# Nanobody variants against copper resistance protein CopC

A surface that mixes positive charge with exposed hydrophobic side chains asks two things of a binder: it must offer partners for the charges it covers, and it must fit closely over the nonpolar groups. This site on the copper resistance protein CopC from Rhodospirillales is such a surface, with several arginines near tryptophan, isoleucine and proline on a set of strands and their neighbouring loops.

The binder is a nanobody (VHH). All structures and all gains, losses and neutral effects described here are computed estimates, not measurements.

Target sequence: MIPRRAMFGAPLLIAGPARAHSELRSSEPANGARLTSPPEMLTLRFNEGVWLTAVTLHDEAGRSVRLPLSRDITPRPIEQLAAPALGTGAWRLEWRAISADGHPVRGTIRFTIAPMP

Starting nanobody: EVQLVESGGGLVQPGGSLRLSCAASGFTFSENGMSWVRQAPGKGLEWIGTILVDGSTLYNPSLKSLVTISRDNSKNTLYLQMNSLRAEDTATYYCAADDPDIYVEGDDYFDYWGQGTTVTVSS

This is the structural model for those sequences.
Amino acid sequence: MIPRRAMFGAPLLIAGPARAHSELRSSEPANGARLTSPPEMLTLRFNEGVWLTAVTLHDEAGRSVRLPLSRDITPRPIEQLAAPALGTGAWRLEWRAISADGHPVRGTIRFTIAPMP
Amino acid sequence: EVQLVESGGGLVQPGGSLRLSCAASGFTFSENGMSWVRQAPGKGLEWIGTILVDGSTLYNPSLKSLVTISRDNSKNTLYLQMNSLRAEDTATYYCAADDPDIYVEGDDYFDYWGQGTTVTVSS
């Protein structure tokens, strides 16, 4: 509640910028995927080049791990990251990027790791 | 409570230089990426650049030759150095931050914003 009072003018001025400049086209694991084993790699595919700035994985308990990102500062439409060891359960991947035209964008991917019954 | 307070704006002559500061409090500064954004009168927001937690920097390609972003984690302060300023650089300059511990679904804005500091480049 308190942070927005100090910034009330700035958030209002930025309301409604175009958010269609970059979007996540697909991912591996796909959003909503049910996996029978942990993935070794995570792949994010965007409609255009982006600077990926953060990727964080959250487990069901709310524990999170921030993934290391490449030092390459060239905008890329496809980003591949080594997955950490992921246990069974529901996972949420939060990603953040800057589109090539400078707009911040973010999104989530949800997937589940569960052995076959 | 999170606060970002920009300072260092003012009137500068064309060709001049200016360093803006952003004093941050209420969060762990060293664990957050920080960004500068500007808005010229009557224009939309223009991203200037982002400094990541590891100190690497990303710049808007159209502004890269004009600006340098740095941070001092011991002072919780973000800096923007601007050189060779032109009238078109007249704008309100904001610092902004994302909090890695905040989940924000569908939000395309930074989590925290300052009030802005105004830079006027006048010939």

Residues are numbered sequentially along each chain, not by an antibody scheme. In the starting model, CDR3 residues Asp98 and Asp111 form salt bridges with target Arg96 and Arg106, while nanobody Trp47, Leu58 and Pro61 gather around target Trp51. Each variant is built on the current lead and compared with it.

## Y109L

Y109L, in CDR3, is predicted to improve binding and becomes the current lead. Tyr109 lies against target Ile14 and hydrogen-bonds to its backbone. Leucine gives up both contacts but keeps the main-chain hydrogen bond to target Arg106, and nanobody Tyr103 loses touch with target Arg92. These losses do not explain the gain, though they suggest that the tyrosine is dispensable.

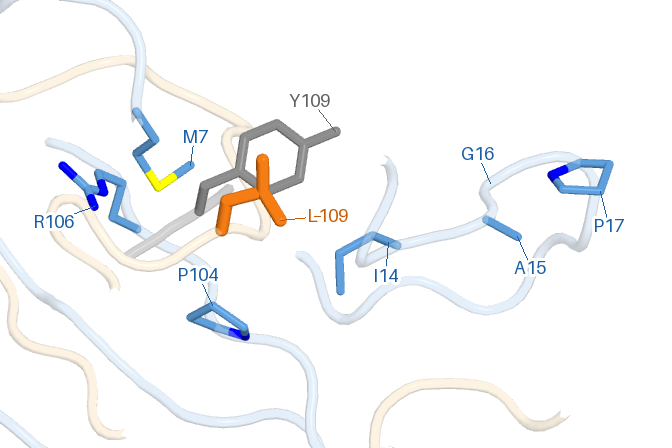
Y109L near target Ile14, Pro104 and Arg106, with the old side chain in gray, the new one in orange and target residues in blue. Throughout, dashed lines are the polar contacts of just the one model drawn; the description keeps to bonds found in a majority of the models.

## D99R

Predicted affinity decreases with D99R in CDR3, so Asp99 stays. Either residue hydrogen-bonds to target Arg96 through its backbone. With that contact unchanged, the likely cost is electrostatic, as a positive charge replaces a negative one beside an arginine.

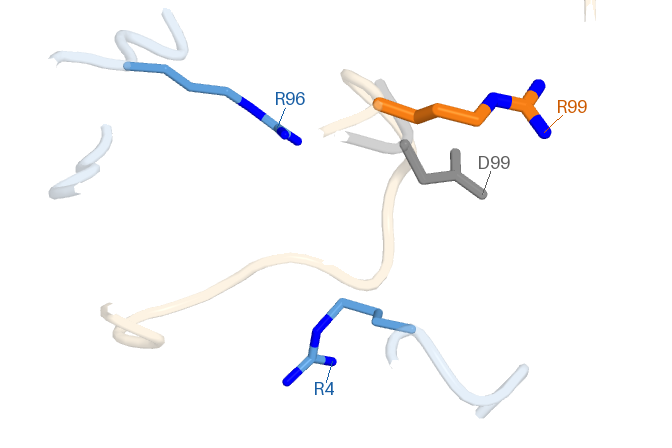
D99R with target Arg4 and Arg96.

## S56N

The CDR2 mutation S56N is expected to enhance affinity and is carried forward. Serine rests against target Arg71. Asparagine does too, and adds a hydrogen bond to that residue's backbone, plausibly because its amide reaches farther than the hydroxyl. Nearby, nanobody Leu58 picks up contact with target Ile73.

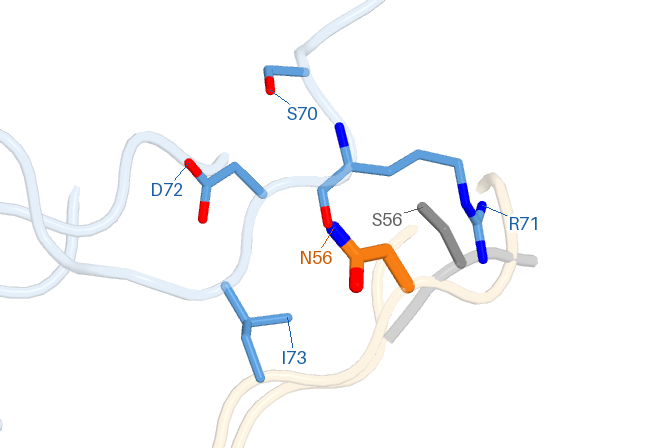
S56N beside target Ser70, Arg71, Asp72 and Ile73.

## Y103V

The CDR3 variant Y103V is a poorer predicted binder and is set aside. Tyrosine contacts target Arg92, whereas valine meets target His58, Arg92 and Glu94. Nanobody Pro100 and Val104 gain contacts with target Arg66 and Arg106, respectively, while Asn56 stops packing against target Arg71. The wider spread of contacts does not help, perhaps because a flat ring suits an arginine neighbour better than a small branched group does.

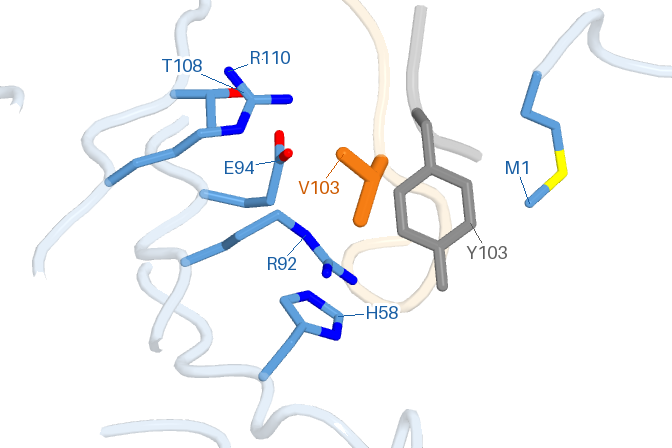
Y103V with target His58, Arg92, Glu94 and Thr108.

## L109G

L109G is expected to reduce affinity, and the current lead keeps its leucine. In this lead, Leu109 touches target Leu13. Glycine preserves the backbone hydrogen bond to target Arg106 but has no side chain to make the hydrophobic contact, which may account for the decline in this setting.

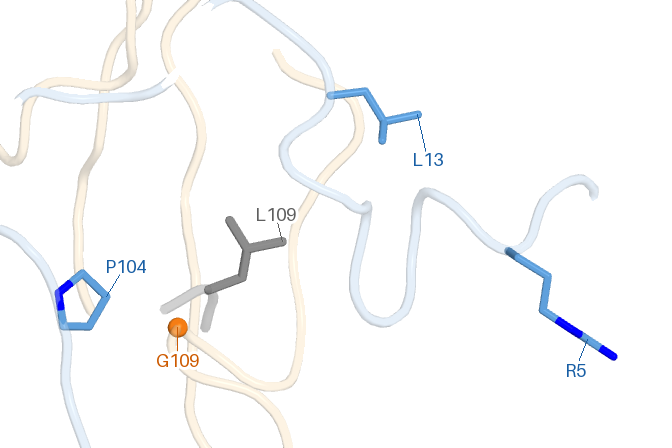
L109G near target Arg5, Leu13 and Pro104.

## I102D/F110I

By the model, the CDR3 double mutant I102D/F110I is far less likely to bind, and neither mutation is kept. In the current lead, the Ile102 backbone hydrogen-bonds to target Arg96, and Phe110 covers target Ile98 and Pro104. The variant cannot be placed reliably on CopC, so its contacts are unknown. The added charge, the missing ring or both could be responsible.

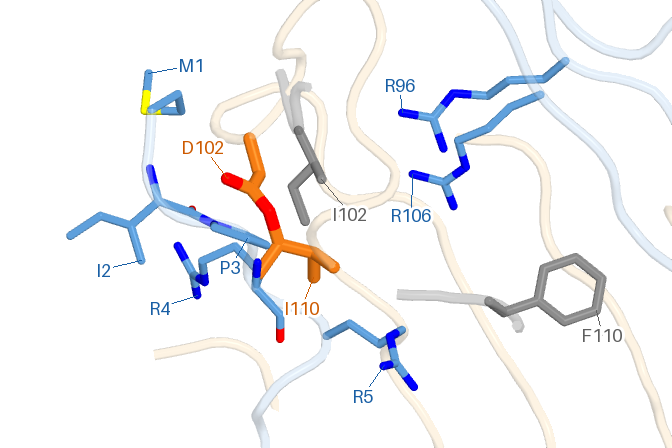
I102D/F110I laid onto the earlier design's pose, with target residues including Arg4, Arg5, Arg96 and Arg106.

## P100L

Predicted affinity increases sharply with P100L in CDR3, and this variant takes over as the current lead. Proline only grazes target Arg66, Glu94 and Arg96. Leucine settles against target Ala54, Thr56, Arg66 and Arg96, and nanobody Glu31 gains a salt bridge to that same Arg66. The leucine probably fills the space above two small residues, where the aliphatic stems of the arginines can serve as hydrophobic walls.

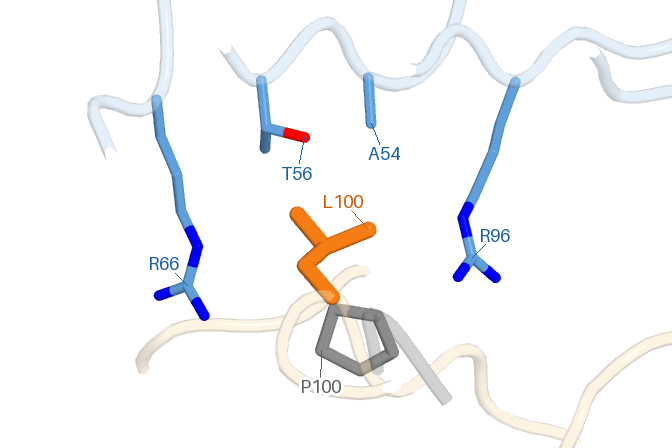
P100L among target Ala54, Thr56, Arg66 and Arg96.

## G55D/D111Q

G55D/D111Q, spanning CDR2 and CDR3, is predicted to impair binding severely and is dropped. Gly55 brushes target Arg71, but Asp55 finds no lasting partner. Gln111 gives up the salt bridges to target Arg96 and Arg106 for marginal contact with target Ala6, Met7 and Arg96.

The pose also moves. Nanobody Tyr112 reaches target Ala6, but the Glu31 salt bridge disappears, as does the packing of Asp98 and Leu100 against target Arg96 and Thr56, respectively. Lost charge pairing at 111 is a plausible cause, although neither mutation is tested alone.

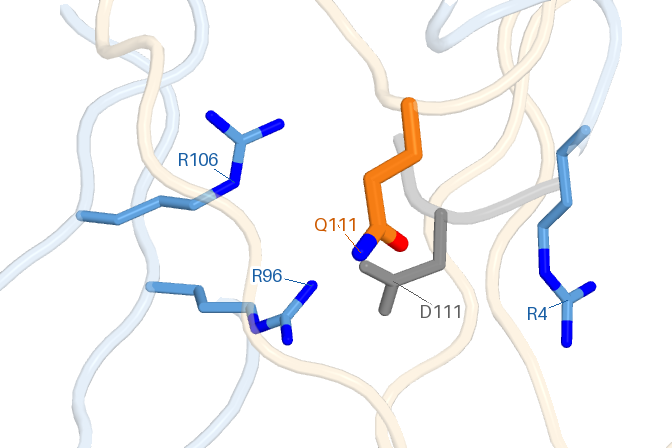
D111Q with target Arg4, Arg96 and Arg106.

## D107W

D107W in CDR3 gives a much poorer predicted binder, leaving the current lead unchanged. Asp107 makes only glancing contact with target Arg106, and the tryptophan variant yields no trustworthy complex. So light a contact does not explain so large an effect. The aspartate may support the loop's shape or charge balance, or the indole may not fit.

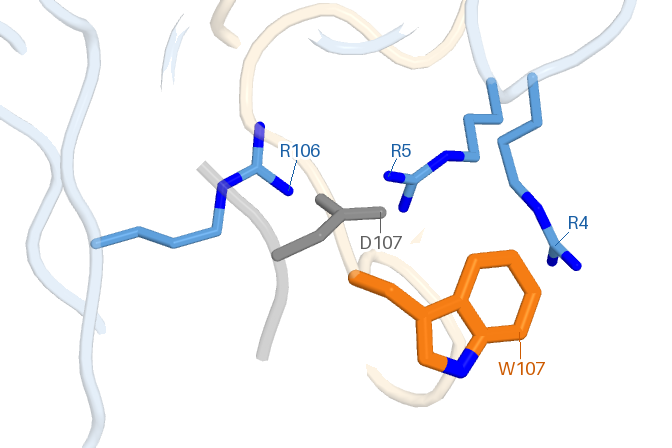
D107W laid onto the earlier design's pose, near target Arg4, Arg5 and Arg106.

## G33P/L109G

Together, G33P in CDR1 and L109G in CDR3 are expected to enhance affinity, and both enter the current lead. Gly33 has no stable target contact, while proline lightly touches target Thr53 and Ala54. Gly109 retains the hydrogen bond to target Arg106 and adds a backbone-to-backbone one with target Pro104.

The nanobody shifts, so that its Asp108 lies against target Val105 and hydrogen-bonds to the backbone of target Arg106. Its Tyr103 reaches target Thr108, and its Leu100 leaves target Thr56. Since L109G alone is unfavourable in an earlier lead, glycine's effect may depend on its surroundings. G33P is never tested alone, so the credit belongs to the pair.

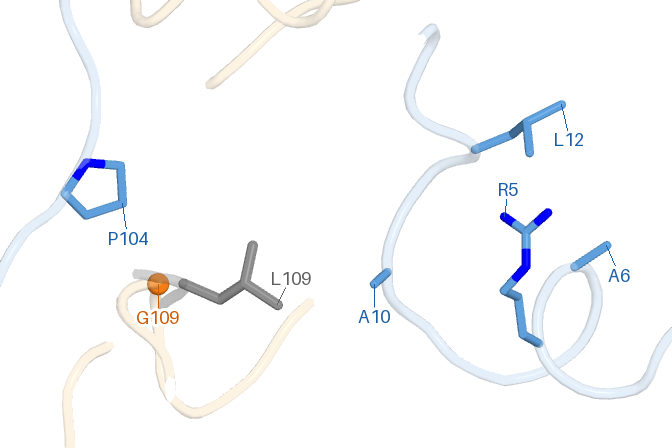
L109G with target Arg5, Ala6, Ala10, Leu12 and Pro104.

## I102L/G109K

Predicted affinity is about the same with I102L/G109K, and this CDR3 pair is not adopted. Leu102 loses the backbone hydrogen bond to target Arg96. Lys109 loses both of glycine's hydrogen bonds and brings a positive charge near target Arg106. The salt bridge from nanobody Asp98 to that arginine also goes, along with the contact of Tyr103 with target Thr108. Nanobody Val104 may compensate, as it now meets target Glu94 and Arg106 and hydrogen-bonds through its backbone to the glutamate.

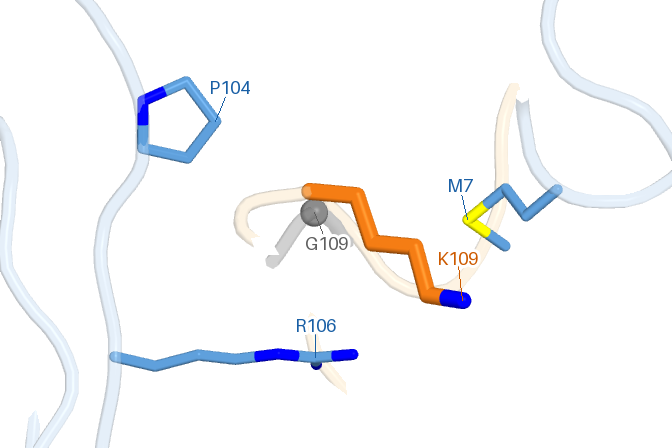
G109K near target Met7, Pro104 and Arg106.

## L58I

L58I in CDR2 leaves predicted binding essentially unchanged, so leucine remains. Both isomers sit against target Trp51 and Ile73, which suggests that this patch accepts either branching pattern. Nanobody Leu45 loses contact with target Leu13 at no evident cost.

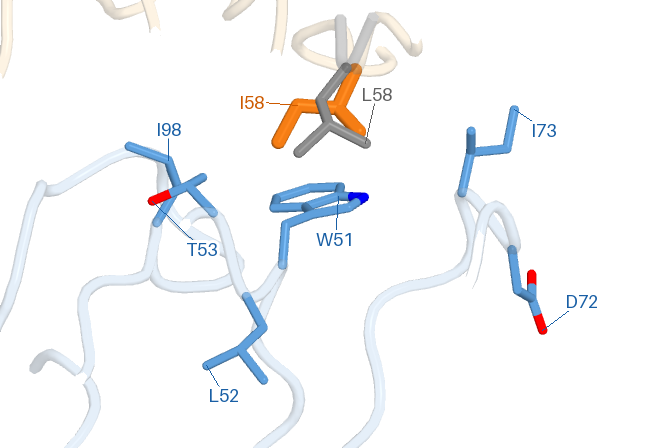
L58I with target residues including Trp51, Thr53 and Ile73.

## Y59M

The CDR2 mutation Y59M is predicted to impair binding and is not retained. Both side chains only skim target Trp51, so the local contacts offer no explanation. Nanobody Tyr103 parts from target Arg92, hinting at an indirect effect.

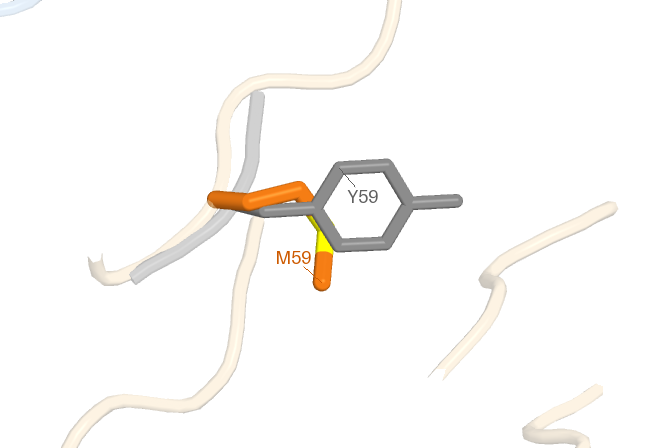
Y59M, with no target residue close enough to be drawn.

## F110W

With F110W in CDR3, the nanobody is about as likely to bind, by the model, and Phe110 is kept. Either ring covers target Ile98 and Pro104. The salt bridge from nanobody Asp98 to target Arg106 and the hydrogen bond from Gly109 to target Pro104 are lost, possibly offsetting any benefit of the larger ring.

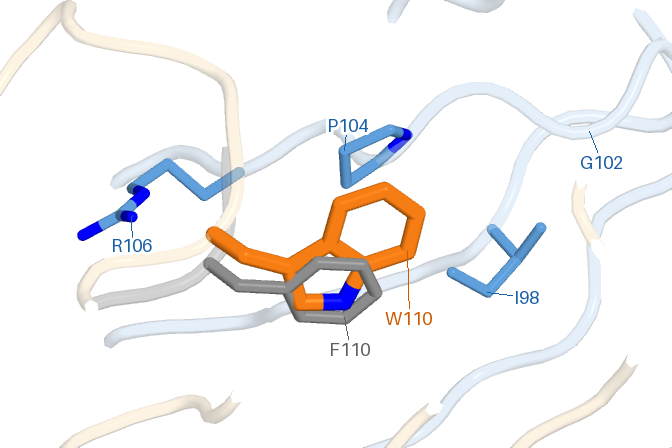
F110W beside target Ile98, Gly102, Pro104 and Arg106.

## G109A

G109A is expected to have little effect on affinity, and the current lead stands. Alanine keeps the backbone hydrogen bond to target Arg106 but not the one to target Pro104, and nanobody Asp108 loses its bond to the target Arg106 backbone. Neither lost bond therefore appears essential.

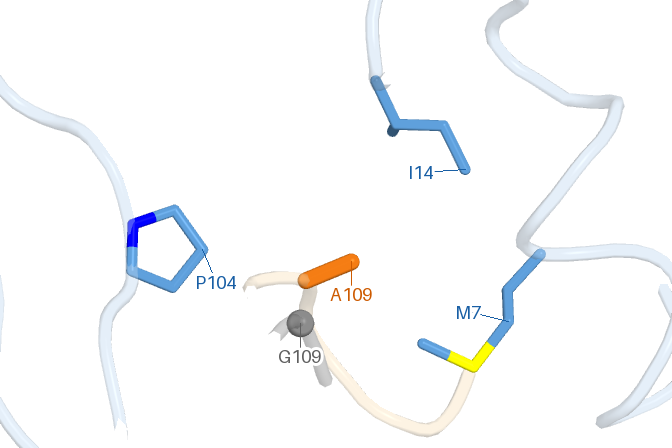
G109A near target Met7, Ile14 and Pro104.

## L100W

Predicted affinity decreases steeply with L100W, so Leu100 stays. Tryptophan keeps leucine's contacts with target Ala54, Arg66 and Arg96 and adds target Thr53, but the nanobody is displaced. Its Trp47, Thr50 and Asp98 gain contacts, while its Glu31 loses both a salt bridge and a backbone hydrogen bond to target Arg66, and its Leu45 leaves target Leu13. The indole seems too bulky to fit without disturbing the surrounding interface.

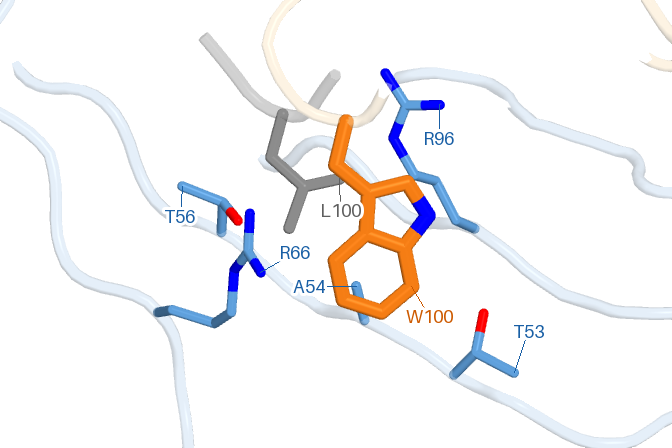
L100W among target Thr53, Ala54, Thr56, Arg66 and Arg96.

## G33P/S56N/P100L/Y109G

The best design overall carries G33P/S56N/P100L/Y109G and is a far better predicted binder than the starting nanobody, with a confidently modelled interface.

Final sequence: EVQLVESGGGLVQPGGSLRLSCAASGFTFSENPMSWVRQAPGKGLEWIGTILVDGNTLYNPSLKSLVTISRDNSKNTLYLQMNSLRAEDTATYYCAADDLDIYVEGDDGFDYWGQGTTVTVSS

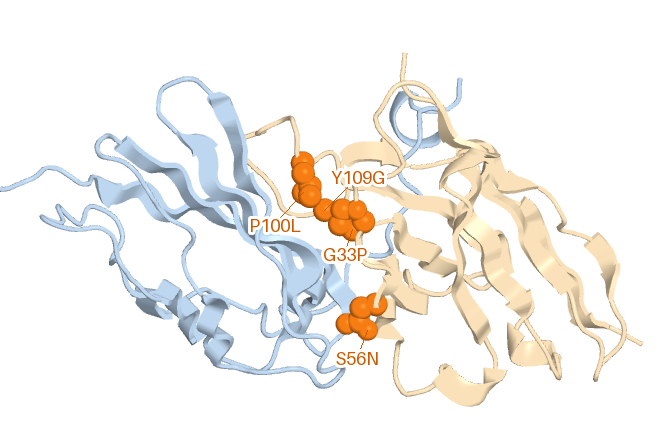
The whole final complex, with the target in pale blue, the nanobody in pale orange and side chains that differ from the start as orange spheres.

## What CopC wants from a binder

The predictions favor acidic side chains facing the target's arginines. Nanobody Asp98 and Asp111 pair with target Arg96 and Arg106, Glu31 with target Arg66, and Asp54 with target Arg71. Asparagine at nanobody position 56 adds a hydrogen bond to the target backbone, and the CDR3 main chain supplies further bonds to the two central arginines.

They also favor hydrophobic side chains of the right size. At nanobody position 100, leucine does far better than proline or tryptophan. Framework Trp47 and either leucine or isoleucine at 58 cover target Trp51, while phenylalanine or tryptophan at 110 covers target Ile98 and Pro104. With Pro33 present, glycine and alanine serve about equally at 109.

The models argue against arginine at nanobody position 99, tryptophan at 100 or 107, methionine in place of Tyr59 and valine in place of Tyr103. They also strongly disfavor I102D/F110I and G55D/D111Q, each judged only as a pair.